Predicted effects of sequence changes in a nanobody against an Activator of Hsp90 ATPase homologue 1/2-like C-terminal domain-containing protein

The target was the Activator of Hsp90 ATPase homologue 1/2-like C-terminal domain-containing protein from Dyadobacter.

Target sequence: MNDYQKHMETDQSAAVVYAALTEHIQHWWSTDLTGAAAQAGDSFTIGFGETRKTFKILEATPCTRVVWTCTKAYIDLNSLQNKGEWVGTRLVWTLDDRGENTTLTFLHEGLSPDLECYTVCEDGWNTFLASLGDYLATGKGAPFLKV

Starting nanobody, numbered sequentially along the chain: QVQLQESGGGLVMTGGSLRLSCAVSGRTDRVTAMAWFRQAPGKEREFVSGMLLYDGSTYSADSVKDRFTISRDKTKNTVYLQMNSLKPEDTAVYYCAARTQFVYSDKFLERGMDYWGQGTQVTVSS

Structure prediction before any mutation:
Amino acid sequence: MNDYQKHMETDQSAAVVYAALTEHIQHWWSTDLTGAAAQAGDSFTIGFGETRKTFKILEATPCTRVVWTCTKAYIDLNSLQNKGEWVGTRLVWTLDDRGENTTLTFLHEGLSPDLECYTVCEDGWNTFLASLGDYLATGKGAPFLKV
Amino acid sequence: QVQLQESGGGLVMTGGSLRLSCAVSGRTDRVTAMAWFRQAPGKEREFVSGMLLYDGSTYSADSVKDRFTISRDKTKNTVYLQMNSLKPEDTAVYYCAARTQFVYSDKFLERGMDYWGQGTQVTVSS
């Protein structure tokens, strides 16, 4: 499998991790966020300058699993022929509470090296998943800050 | 917490060449893009050339893209602007700028730059 994937561990509970993915996205990903991500059927849009991505929540099973699908995307790179390559991809978050720690597995189904945007999008995920890890460990992430 | 210091400006004859340097210090691991801007007397500051650090890709304004080249020495944390075939209209103060937020963009907007150097004067004489 070549789709972007990341495994993370935290000493926080699955409930805390679940809240980070449904209620506190602005604390680790971007403060330029509108909409809601609390339950299936919700939609939110997240921005990074002129780059914007909109997601619909397909599944939000407390402390267990969150699934988003990208319904709109504009990646502000002149080098891309398709600035909406994320549209139709799925973002799958799986939580496993093991008592002493929680394991978070992230899979971005459809984000593979075959996409034009892969290098920049991989770097973006590496950056913001590290931010999520910092948020879970200390209460403070490093999201993109809307001006 | 990024500091930028330009050097290499000066007086040069039309048709000459000059290389500007920008020493980057502080939290250099946080820098996502570097750019050169310039401001001629009485004019707005304008984009000259930029580099996205995640893949090293570079971009230049149309007026300079055949003559100016941005480059980077990672080991010295230094960004360069090689300016060839200089013209009197290239006379300006040249500024190094850095962006520290990750964005998915190859655009180098002045207001998107978080840190600025103090500038170095380039004067091209006839």
């Amino acid at each position: 499998m070549n789709d972007y994937q990341k495994h993370m561990e935290t000493d926080q509970s699955a409930a805390v991790v679940y809240a980070a993915l449904t209620e506190h996205i602005q604390h680790w990903w971007s403060t330029d966020l509108t909409g809601a991500a609390a339950q299936a059927g919700d939609s939110f849009t997240i921005g990074f300058g002129e780059t914007r991505k909109t997601f619909k929540i397909l599944e939000a099973t407390p402390c267990t699993r969150v699934v988003w699908t990208c319904t709109k995307a504009y990646i502000d790179l002149n080098s891309l022929q398709n600035k909406g390559e994320w549209v139709g991809t799925r973002l799958v978050w799986t939580l496993d509470d093991r008592g002493e720690n929680t394991t978070l597995t992230f899979l971005h189904e459809g984000l593979s090296p075959d996409l034009e945007c892969y290098t920049v999008c991989e770097d973006g995920w590496n950056t913001f998943l590290a931010s999520l890890g910092d948020y879970l460990a200390t209460g403070k992430g490093a999201p993109f800050l809307k001006v | 917490q990024v500091q930028l210091q330009e050097s290499g400006g000066g007086l040069v004859m039309t048709g000459g060449s000059l290389r500007l340097s920008c020493a980057v210090s502080g939290r250099t691991d946080r820098v996502t893009a570097m750019a050169w801007f310039r401001q001629a007397p009485g004019k707005e500051r304008e984009f000259v050339s930029g580099m996205l650090l995640y893949d090293g890709s570079t971009y230049s304004a149309d007026s300079v893209k055949d003559r100016f080249t941005i480059s980077r020495d990672k080991t010295k944390n230094t960004v360069y602007l090689q300016m060839n075939s200089l013209k009197p209209e290239d006379t300006a103060v040249y500024y190094c700028a850095a962006r520290t937020q990750f964005v998915y963009s190859d655009k180098f907007l002045e207001r998107g730059m978080d840190y600025w150097g103090q500038g170095t004067q380039v004067t091209v004489s006839s």

Every structure and every verdict on binding below was computed from a modelled interface; none was measured.

1. The first variant carried two changes in the third binding loop (CDR3) of the starting design, the first incumbent: serine in place of Phe102 and histidine in place of Val103. Phe102 had packed against target residues Val120, Asp123, Gly124 and Phe128, and Val103 against target Phe144. The Phe102Ser, Val103His variant: a drop, predicted to bind the target far worse. The starting design remained the incumbent. The model found no dependable placement for either new side chain. Serine is small and polar, so it probably could not replace the aromatic surface of Phe102, though the pair does not show which change did the harm.

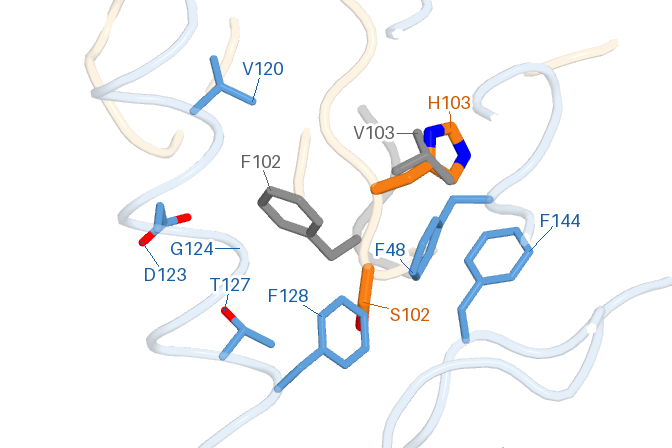
Close-up of serine in place of Phe102 and histidine in place of Val103, with the old side chains gray, the new ones orange and target residues Phe48, Val120, Asp123, Gly124, Thr127, Phe128 and Phe144 blue. These views use one predicted model apiece and draw its polar contacts as dashes; the discussion ignores those that don't recur across predictions.

2. The next variant combined glutamate in place of Gln101 with methionine in place of Ser105, both in CDR3. Gln101 had packed on target Phe144 and Leu145, and its side chain had hydrogen-bonded to the backbone of Leu145. The Ser105 side chain had hydrogen-bonded to target Asp76, including its backbone. Per the model, the two changes together probably lowered affinity for the target, and by a large margin, so the incumbent stood. Neither new residue was placed with confidence. Methionine cannot make the hydrogen bonds of serine's hydroxyl, which may have contributed; the share due to glutamate is unknown.

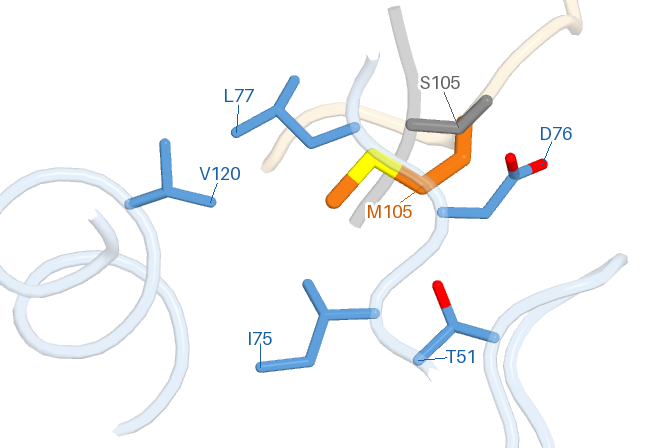
Close-up of methionine in place of Ser105, with target residues Thr51, Ile75, Asp76, Leu77 and Val120.

3. A single change followed: phenylalanine in place of Tyr104, near the middle of CDR3. Tyr104 had packed on target Phe48, Thr51, Cys121 and Gly124, while its backbone had hydrogen-bonded to Thr51 and to the backbone of Asp76. In the Tyr104Phe variant, the binder's predicted hold on the target was much weaker, and the incumbent was retained. The new ring had no reliable modelled position. The change removed only the hydroxyl, so that polar group presumably mattered, but the incumbent's listed contacts gave it no hydrogen bond and do not explain the size of the loss.

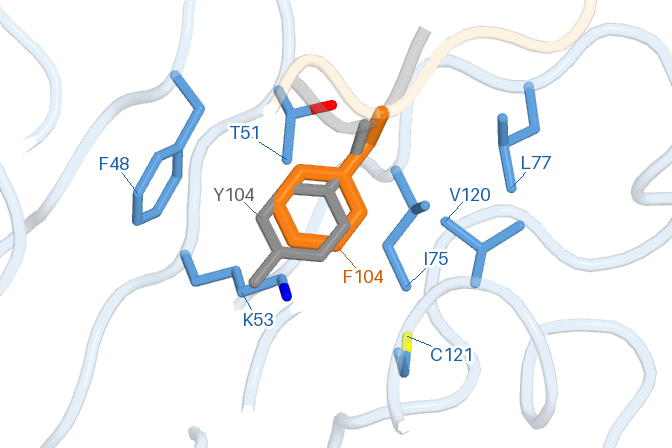
Close-up of phenylalanine in place of Tyr104, with target residues Phe48, Thr51, Lys53, Ile75, Leu77, Val120 and Cys121.

4. Two CDR3 changes were then combined: tyrosine in place of Phe102 and leucine in place of Asp106. Phe102 still packed on target Val120, Asp123, Gly124 and Phe128. Asp106 packed on target Leu77 and Asn78, used its side chain to hydrogen-bond to the backbone of Asn78 and Ser79, and paired backbone to backbone with Asp76. Predicted affinity for the target after Phe102Tyr and Asp106Leu: greatly reduced. The incumbent did not change. Both replacements lacked a trustworthy pose. Leucine has no polar side-chain group with which to replace aspartate's hydrogen bonds, a likely cost, although the tyrosine may also have done harm.

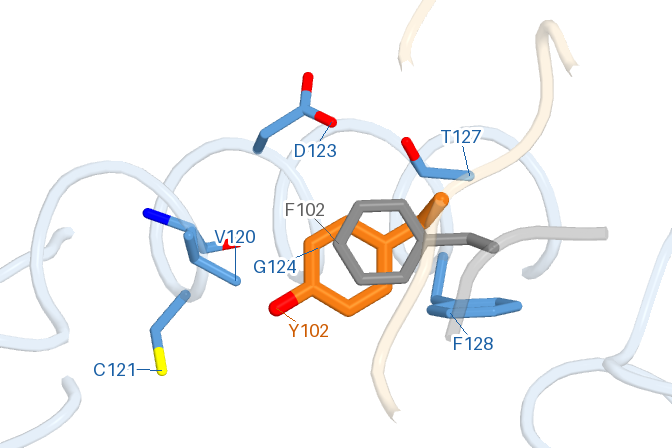
Close-up of tyrosine in place of Phe102, with target residues Val120, Cys121, Asp123, Gly124, Thr127 and Phe128.

5. This variant placed tryptophan at Phe102 and leucine at Arg111, also in CDR3. Phe102 had the same contacts with the target helix as before; Arg111 had no steady contact with the target. Against the target, the Phe102Trp, Arg111Leu variant was predicted to perform worse than the incumbent, which was kept. The modelled positions of both new residues were uncertain. Tryptophan keeps the aromatic character but is larger than phenylalanine, so size may have been the difficulty. The contribution of Arg111Leu could not be separated.

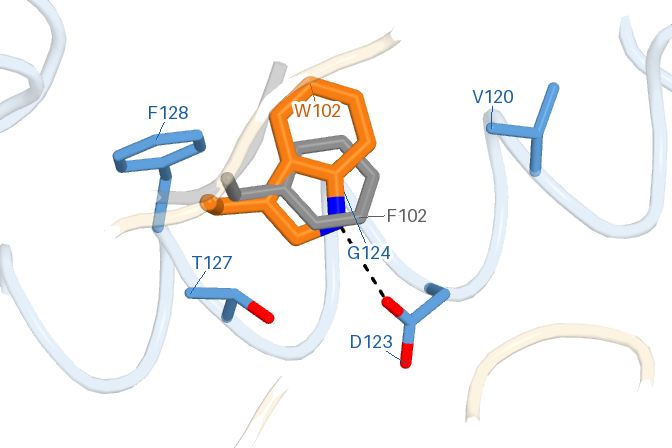
Close-up of tryptophan in place of Phe102, with target residues Val120, Asp123, Gly124, Thr127 and Phe128.

6. Here arginine replaced Tyr54 in the second binding loop (CDR2), and valine replaced Tyr104. Tyr54 had packed on target Thr119 and Val120; Tyr104 had the packing and backbone contacts described above. Together, Tyr54Arg and Tyr104Val seemed to diminish predicted affinity, and the incumbent was unchanged. Arg54 formed a salt bridge with target Asp123, and the binder's Arg111 gained one with target Glu50. Val104 kept its backbone hydrogen bond to Thr51 and packed on Leu77 and Val120, but Phe102 lost its packing on Val120. Valine offers less surface than tyrosine, and the new charge pairs apparently did not compensate for what was lost.

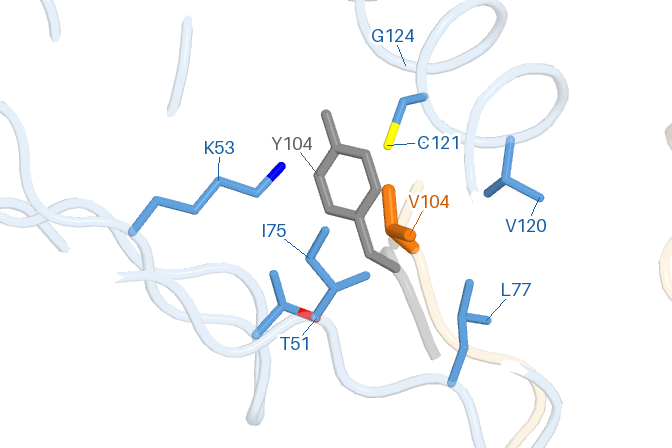
Close-up of valine in place of Tyr104, with target residues Thr51, Lys53, Ile75, Leu77, Val120, Cys121 and Gly124.

7. Arginine in place of Leu53 in CDR2 was joined by glutamate in place of Asp106 in CDR3. Leu53 had made no steady contact with the target, whereas Asp106 had held target residues 76 to 79 as described. The Leu53Arg, Asp106Glu variant: a keeper, predicted to bind the target better. It became the new incumbent. Arg53 formed a salt bridge with target Asp123 and a hydrogen bond with Thr127, while Glu106 packed on and hydrogen-bonded to Asn78. Elsewhere, the binder's Arg30 paired with target Asp134 and Tyr104 hydrogen-bonded to Lys53, though Val103 lost its contact with Phe144. The opposite charges of Arg53 and Asp123 offer a plausible reason, but the gain belongs to the pair.

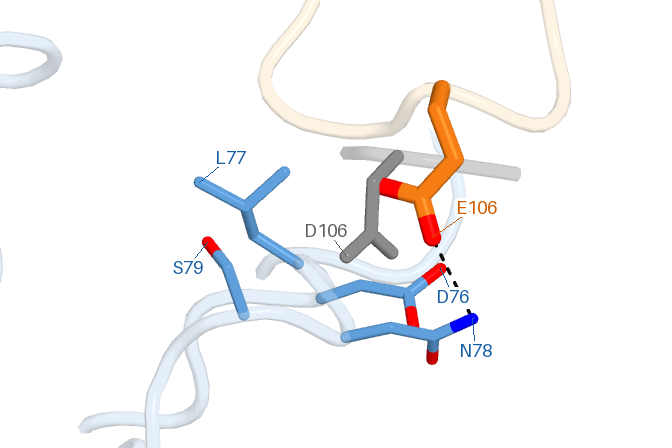
Close-up of glutamate in place of Asp106, with target residues Asp76, Leu77, Asn78 and Ser79.

8. Phenylalanine in place of Tyr104 was tried again, now on the new incumbent. In this setting Tyr104 packed on target Phe48, Thr51, Ile75 and Val120 and hydrogen-bonded to Lys53. Per the model, Tyr104Phe probably lowered affinity for the target, again by a large margin, and the incumbent held. Phe104 still packed on Phe48 and Thr51, but its contacts with Ile75, Val120 and Lys53 were gone, as was the packing of the binder's Ser105 on Asp76. Phenylalanine lacks the hydroxyl needed for a side-chain hydrogen bond, which probably accounts for part of the loss here.

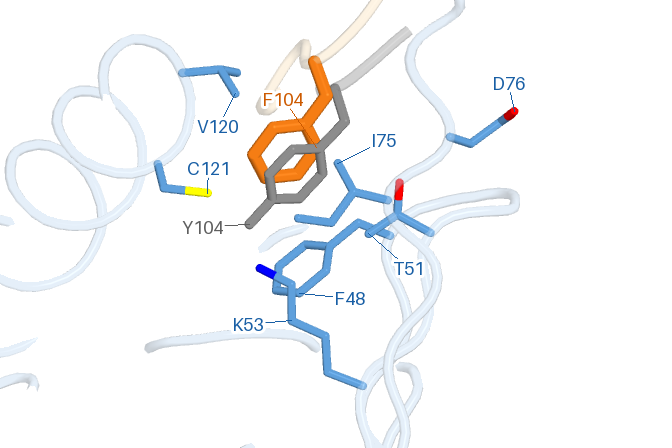
Close-up of phenylalanine in place of Tyr104, with target residues Phe48, Thr51, Lys53, Ile75, Asp76, Val120 and Cys121.

9. The next pair put phenylalanine in place of Thr32 in the first binding loop (CDR1) and leucine in place of Val103 in CDR3. Neither original residue had a steady contact with the target in the incumbent. In the Thr32Phe, Val103Leu variant, the binder's predicted hold on the target was stronger, and this design became the incumbent. Phe32 packed on target Thr127, while Leu103 came only marginally near Val120. Tyr104 regained its backbone hydrogen bond to Thr51, and Ser105 one to Asp76; in exchange, Arg30 lost Asp134 and Arg53 lost its hydrogen bond with Thr127. The added nonpolar surface may have helped, but the two changes were not separated.

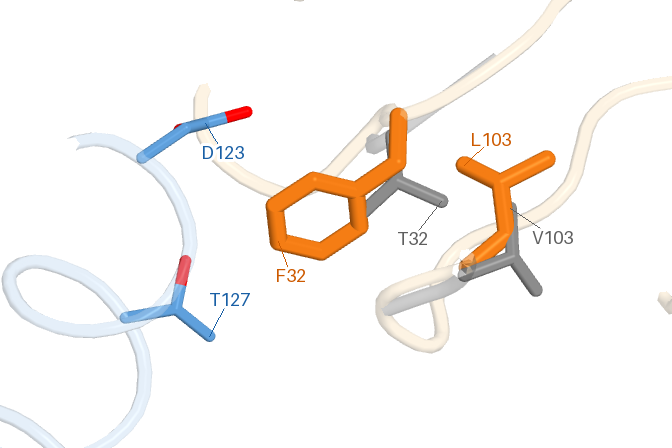
Close-up of phenylalanine in place of Thr32 and leucine in place of Val103, with target residues Asp123 and Thr127.

10. Proline in place of Tyr54 in CDR2 was combined with aspartate in place of Arg99 at the start of CDR3. Tyr54 packed on target Leu77, Thr119, Val120 and Asp123 and hydrogen-bonded to Ser79; Arg99 had only a marginal contact with Phe144. Predicted affinity for the target after Tyr54Pro and Arg99Asp: greatly reduced. The incumbent stayed in place. The model gave no firm position for either replacement. Proline has neither the aromatic ring nor the hydroxyl of tyrosine, a likely cost, but the charge reversal at position 99 may have contributed.

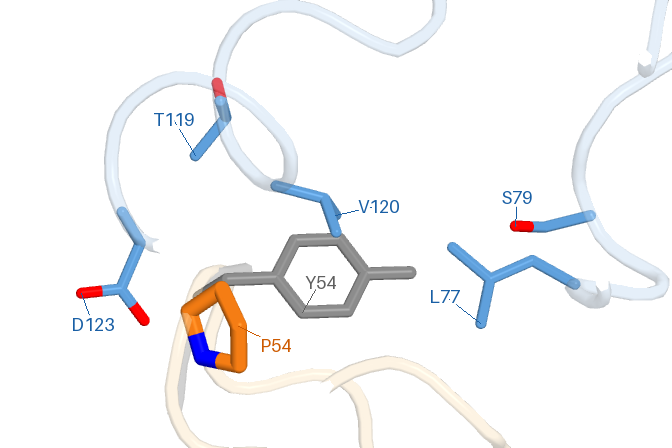
Close-up of proline in place of Tyr54, with target residues Leu77, Ser79, Thr119, Val120 and Asp123.

11. Glutamate in place of Arg99 was paired with glutamine in place of Phe102. Arg99 was still peripheral, while Phe102 packed on target Asp123, Gly124, Thr127 and Phe128. Against the target, the Arg99Glu, Phe102Gln variant was predicted to perform far worse than the incumbent, which remained. The whole binding pose shifted. The Gln102 side chain hydrogen-bonded to the backbone of target Glu50, Glu99 had no steady contact, and Tyr104 lost Phe48 and Thr51. Glutamine is polar and not aromatic, so it probably could not preserve the packing of Phe102.

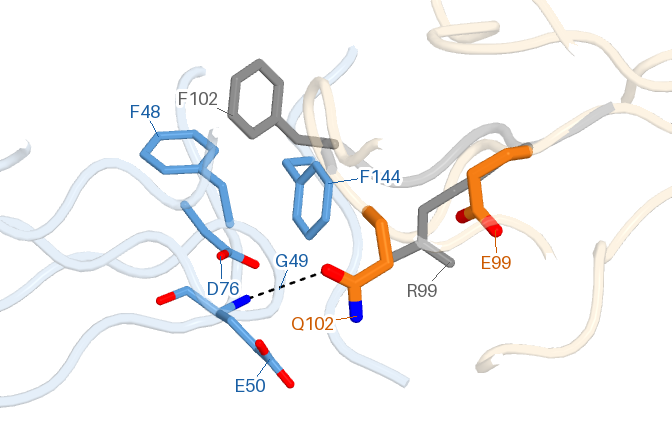
Close-up of glutamine in place of Phe102 and glutamate in place of Arg99, the old binder laid onto the new pose, with target residues Phe48, Gly49, Glu50, Asp76 and Phe144.

12. Leucine replaced Arg30 in CDR1, and lysine replaced Ser105 in CDR3. Arg30 had a faint contact with target Ala142; Ser105 packed on Asp76 and hydrogen-bonded to it through its side chain, including to its backbone. Together, Arg30Leu and Ser105Lys seemed to diminish predicted affinity severely, and the incumbent was kept. Neither new side chain had a confident placement. Lysine's positive charge might have been expected to suit Asp76, so charge does not explain the loss; its greater length than serine might, if that change was responsible.

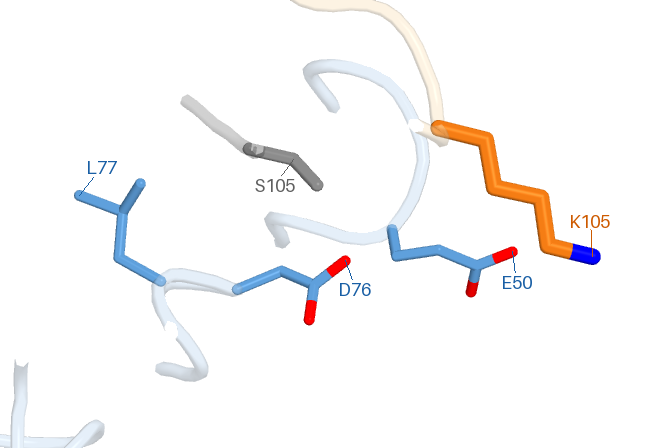
Close-up of lysine in place of Ser105, the variant laid onto the earlier design's pose, with target residues Glu50, Asp76 and Leu77.

13. Two CDR3 phenylalanines were changed together: leucine in place of Phe102 and leucine in place of Phe108. Phe102 packed on target Asp123, Gly124, Thr127 and Phe128, and Phe108 on Gly49 and Phe144. The Phe102Leu, Phe108Leu variant: a drop, predicted to bind the target far worse. The incumbent was unaffected. No secure pose emerged for either leucine. Leucine is nonpolar but not aromatic, which suggests that greasiness alone was not enough, without showing which ring was missed more.

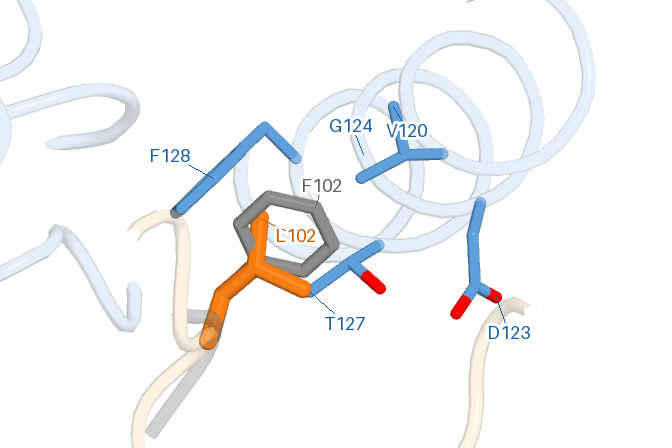
Close-up of leucine in place of Phe102, with target residues Val120, Asp123, Gly124, Thr127 and Phe128.

14. Valine in place of Thr100, in CDR3, was tested alone. Thr100 had no steady contact with the target. Per the model, Thr100Val probably lowered affinity for the target by a large margin, so the incumbent stood. Val100 had no steady contact either, and the contacts do not explain the result.

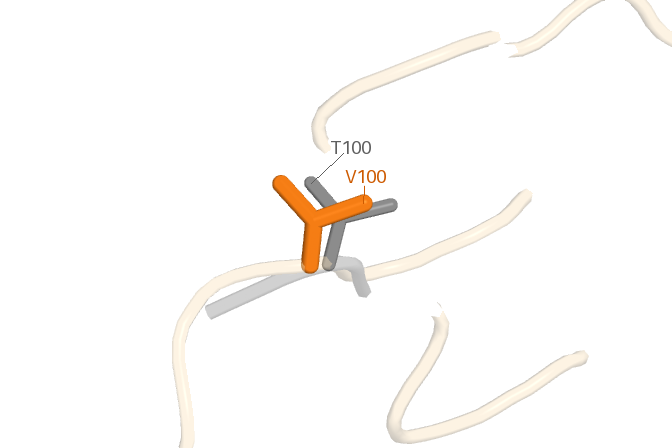
Close-up of valine in place of Thr100, with no target residue close enough to be drawn.

15. Another single change put isoleucine in place of Leu109, late in CDR3. Leu109 did not touch the target steadily. In the Leu109Ile variant, the binder's predicted hold on the target was stronger, and the variant became the incumbent. Ile109 made no steady contact itself. Around it, Arg53 regained its hydrogen bond with target Thr127 and Gln101 its packing on Phe144 and Leu145, while Tyr104 lost its backbone hydrogen bond to Thr51 and its packing on Lys53. Any benefit was therefore probably indirect; its route is not clear from the contacts.

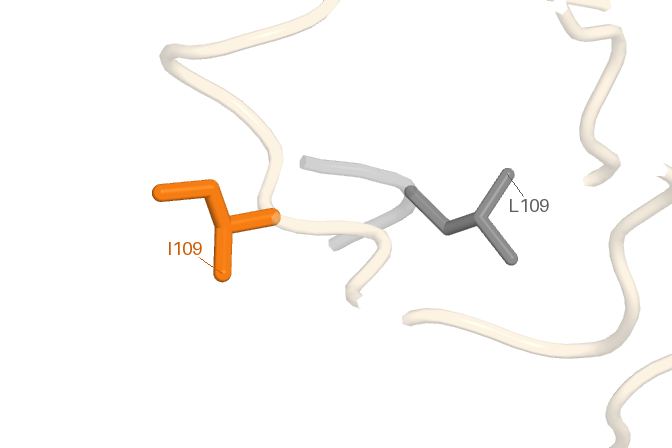
Close-up of isoleucine in place of Leu109, the old binder laid onto the new pose, with no target residue close enough to be drawn.

16. Lysine then replaced Phe32 in CDR1, where the phenylalanine packed on target Thr127. Predicted affinity for the target after Phe32Lys: essentially unchanged. The incumbent was retained. Lys32 formed a salt bridge with target Asp123 and a hydrogen bond with Thr127, but Arg53 lost its own bond with Thr127, and Gln101 lost its packing on Phe144 and its side-chain bond to the backbone of Leu145. The attraction between lysine and Asp123 may have been offset by these losses.

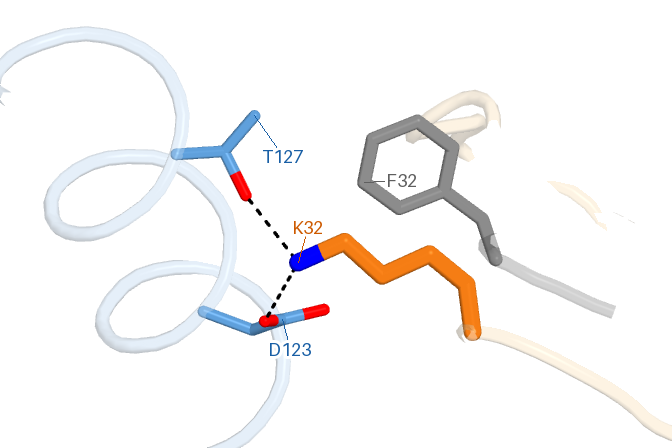
Close-up of lysine in place of Phe32, with target residues Asp123 and Thr127.

17. The last variant joined phenylalanine in place of Gln101 to threonine in place of Glu106. Gln101 packed on target Phe144 and Leu145, with its side chain hydrogen-bonded to the backbone of Leu145. Glu106 packed on Leu77 and Asn78 and hydrogen-bonded to Ser79 and to the backbone of both Asn78 and Ser79. Against the target, the Gln101Phe, Glu106Thr variant was predicted to perform far worse than the incumbent. Neither replacement settled into a credible position. Phenylalanine cannot make glutamine's side-chain hydrogen bond, one possible reason, but threonine may equally have been at fault.

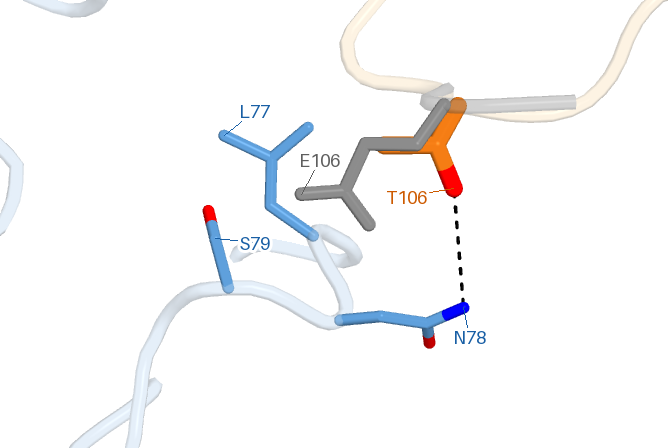
Close-up of threonine in place of Glu106, with target residues Leu77, Asn78 and Ser79.

The best design overall was therefore the incumbent set in paragraph 15, which combined Thr32Phe, Leu53Arg, Val103Leu, Asp106Glu and Leu109Ile. It was predicted to bind far better than the starting design.

Final sequence: QVQLQESGGGLVMTGGSLRLSCAVSGRTDRVFAMAWFRQAPGKEREFVSGMLRYDGSTYSADSVKDRFTISRDKTKNTVYLQMNSLKPEDTAVYYCAARTQFLYSEKFIERGMDYWGQGTQVTVSS

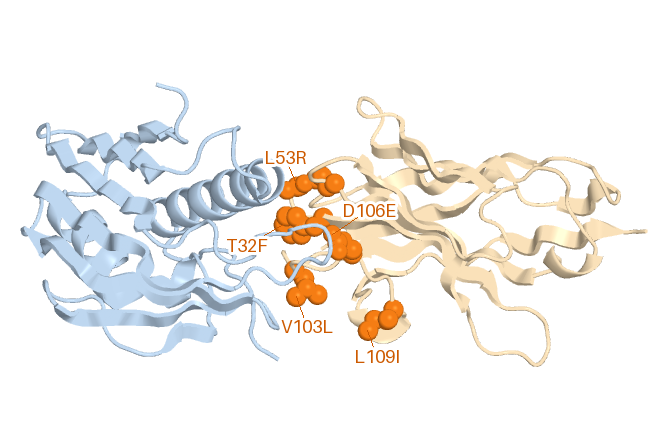
The whole final complex, with the target pale blue, the binder pale orange and the side chains that differ from the start shown as orange spheres.

What the predictions favored was a CDR3-centred interface with support from CDR1 and CDR2. At position 102 they favored phenylalanine against target Val120, Asp123, Gly124 and Phe128; serine, tyrosine, tryptophan, glutamine and leucine all appeared in losing variants, though always beside another change. The clearest contact lesson was Tyr104, since phenylalanine alone was strongly disfavored in two backgrounds. Tyrosine at position 54 was also favored for its packing on the target helix, while arginine and proline there occurred only in losing pairs.

Around target residues 76 to 79, the predictions favored a small hydroxyl side chain at Ser105 and an acidic one at position 106. Methionine or lysine at 105, and leucine or threonine at 106, are best avoided, with the caution that each was tested in a pair. Gln101 suited target Phe144 and Leu145, but its contacts were not strictly necessary, because the Phe32Lys variant lost most of them without a predicted penalty.

Near target Asp123 and Thr127, arginine at position 53 was part of a favorable pair, and position 32 accepted either phenylalanine or lysine. Acidic residues at position 99 appeared only in losing pairs and are a doubtful choice. Finally, residues without target contacts still deserved care: Thr100 was best left alone, and isoleucine was favored at position 109, for reasons the modelled contacts did not reveal.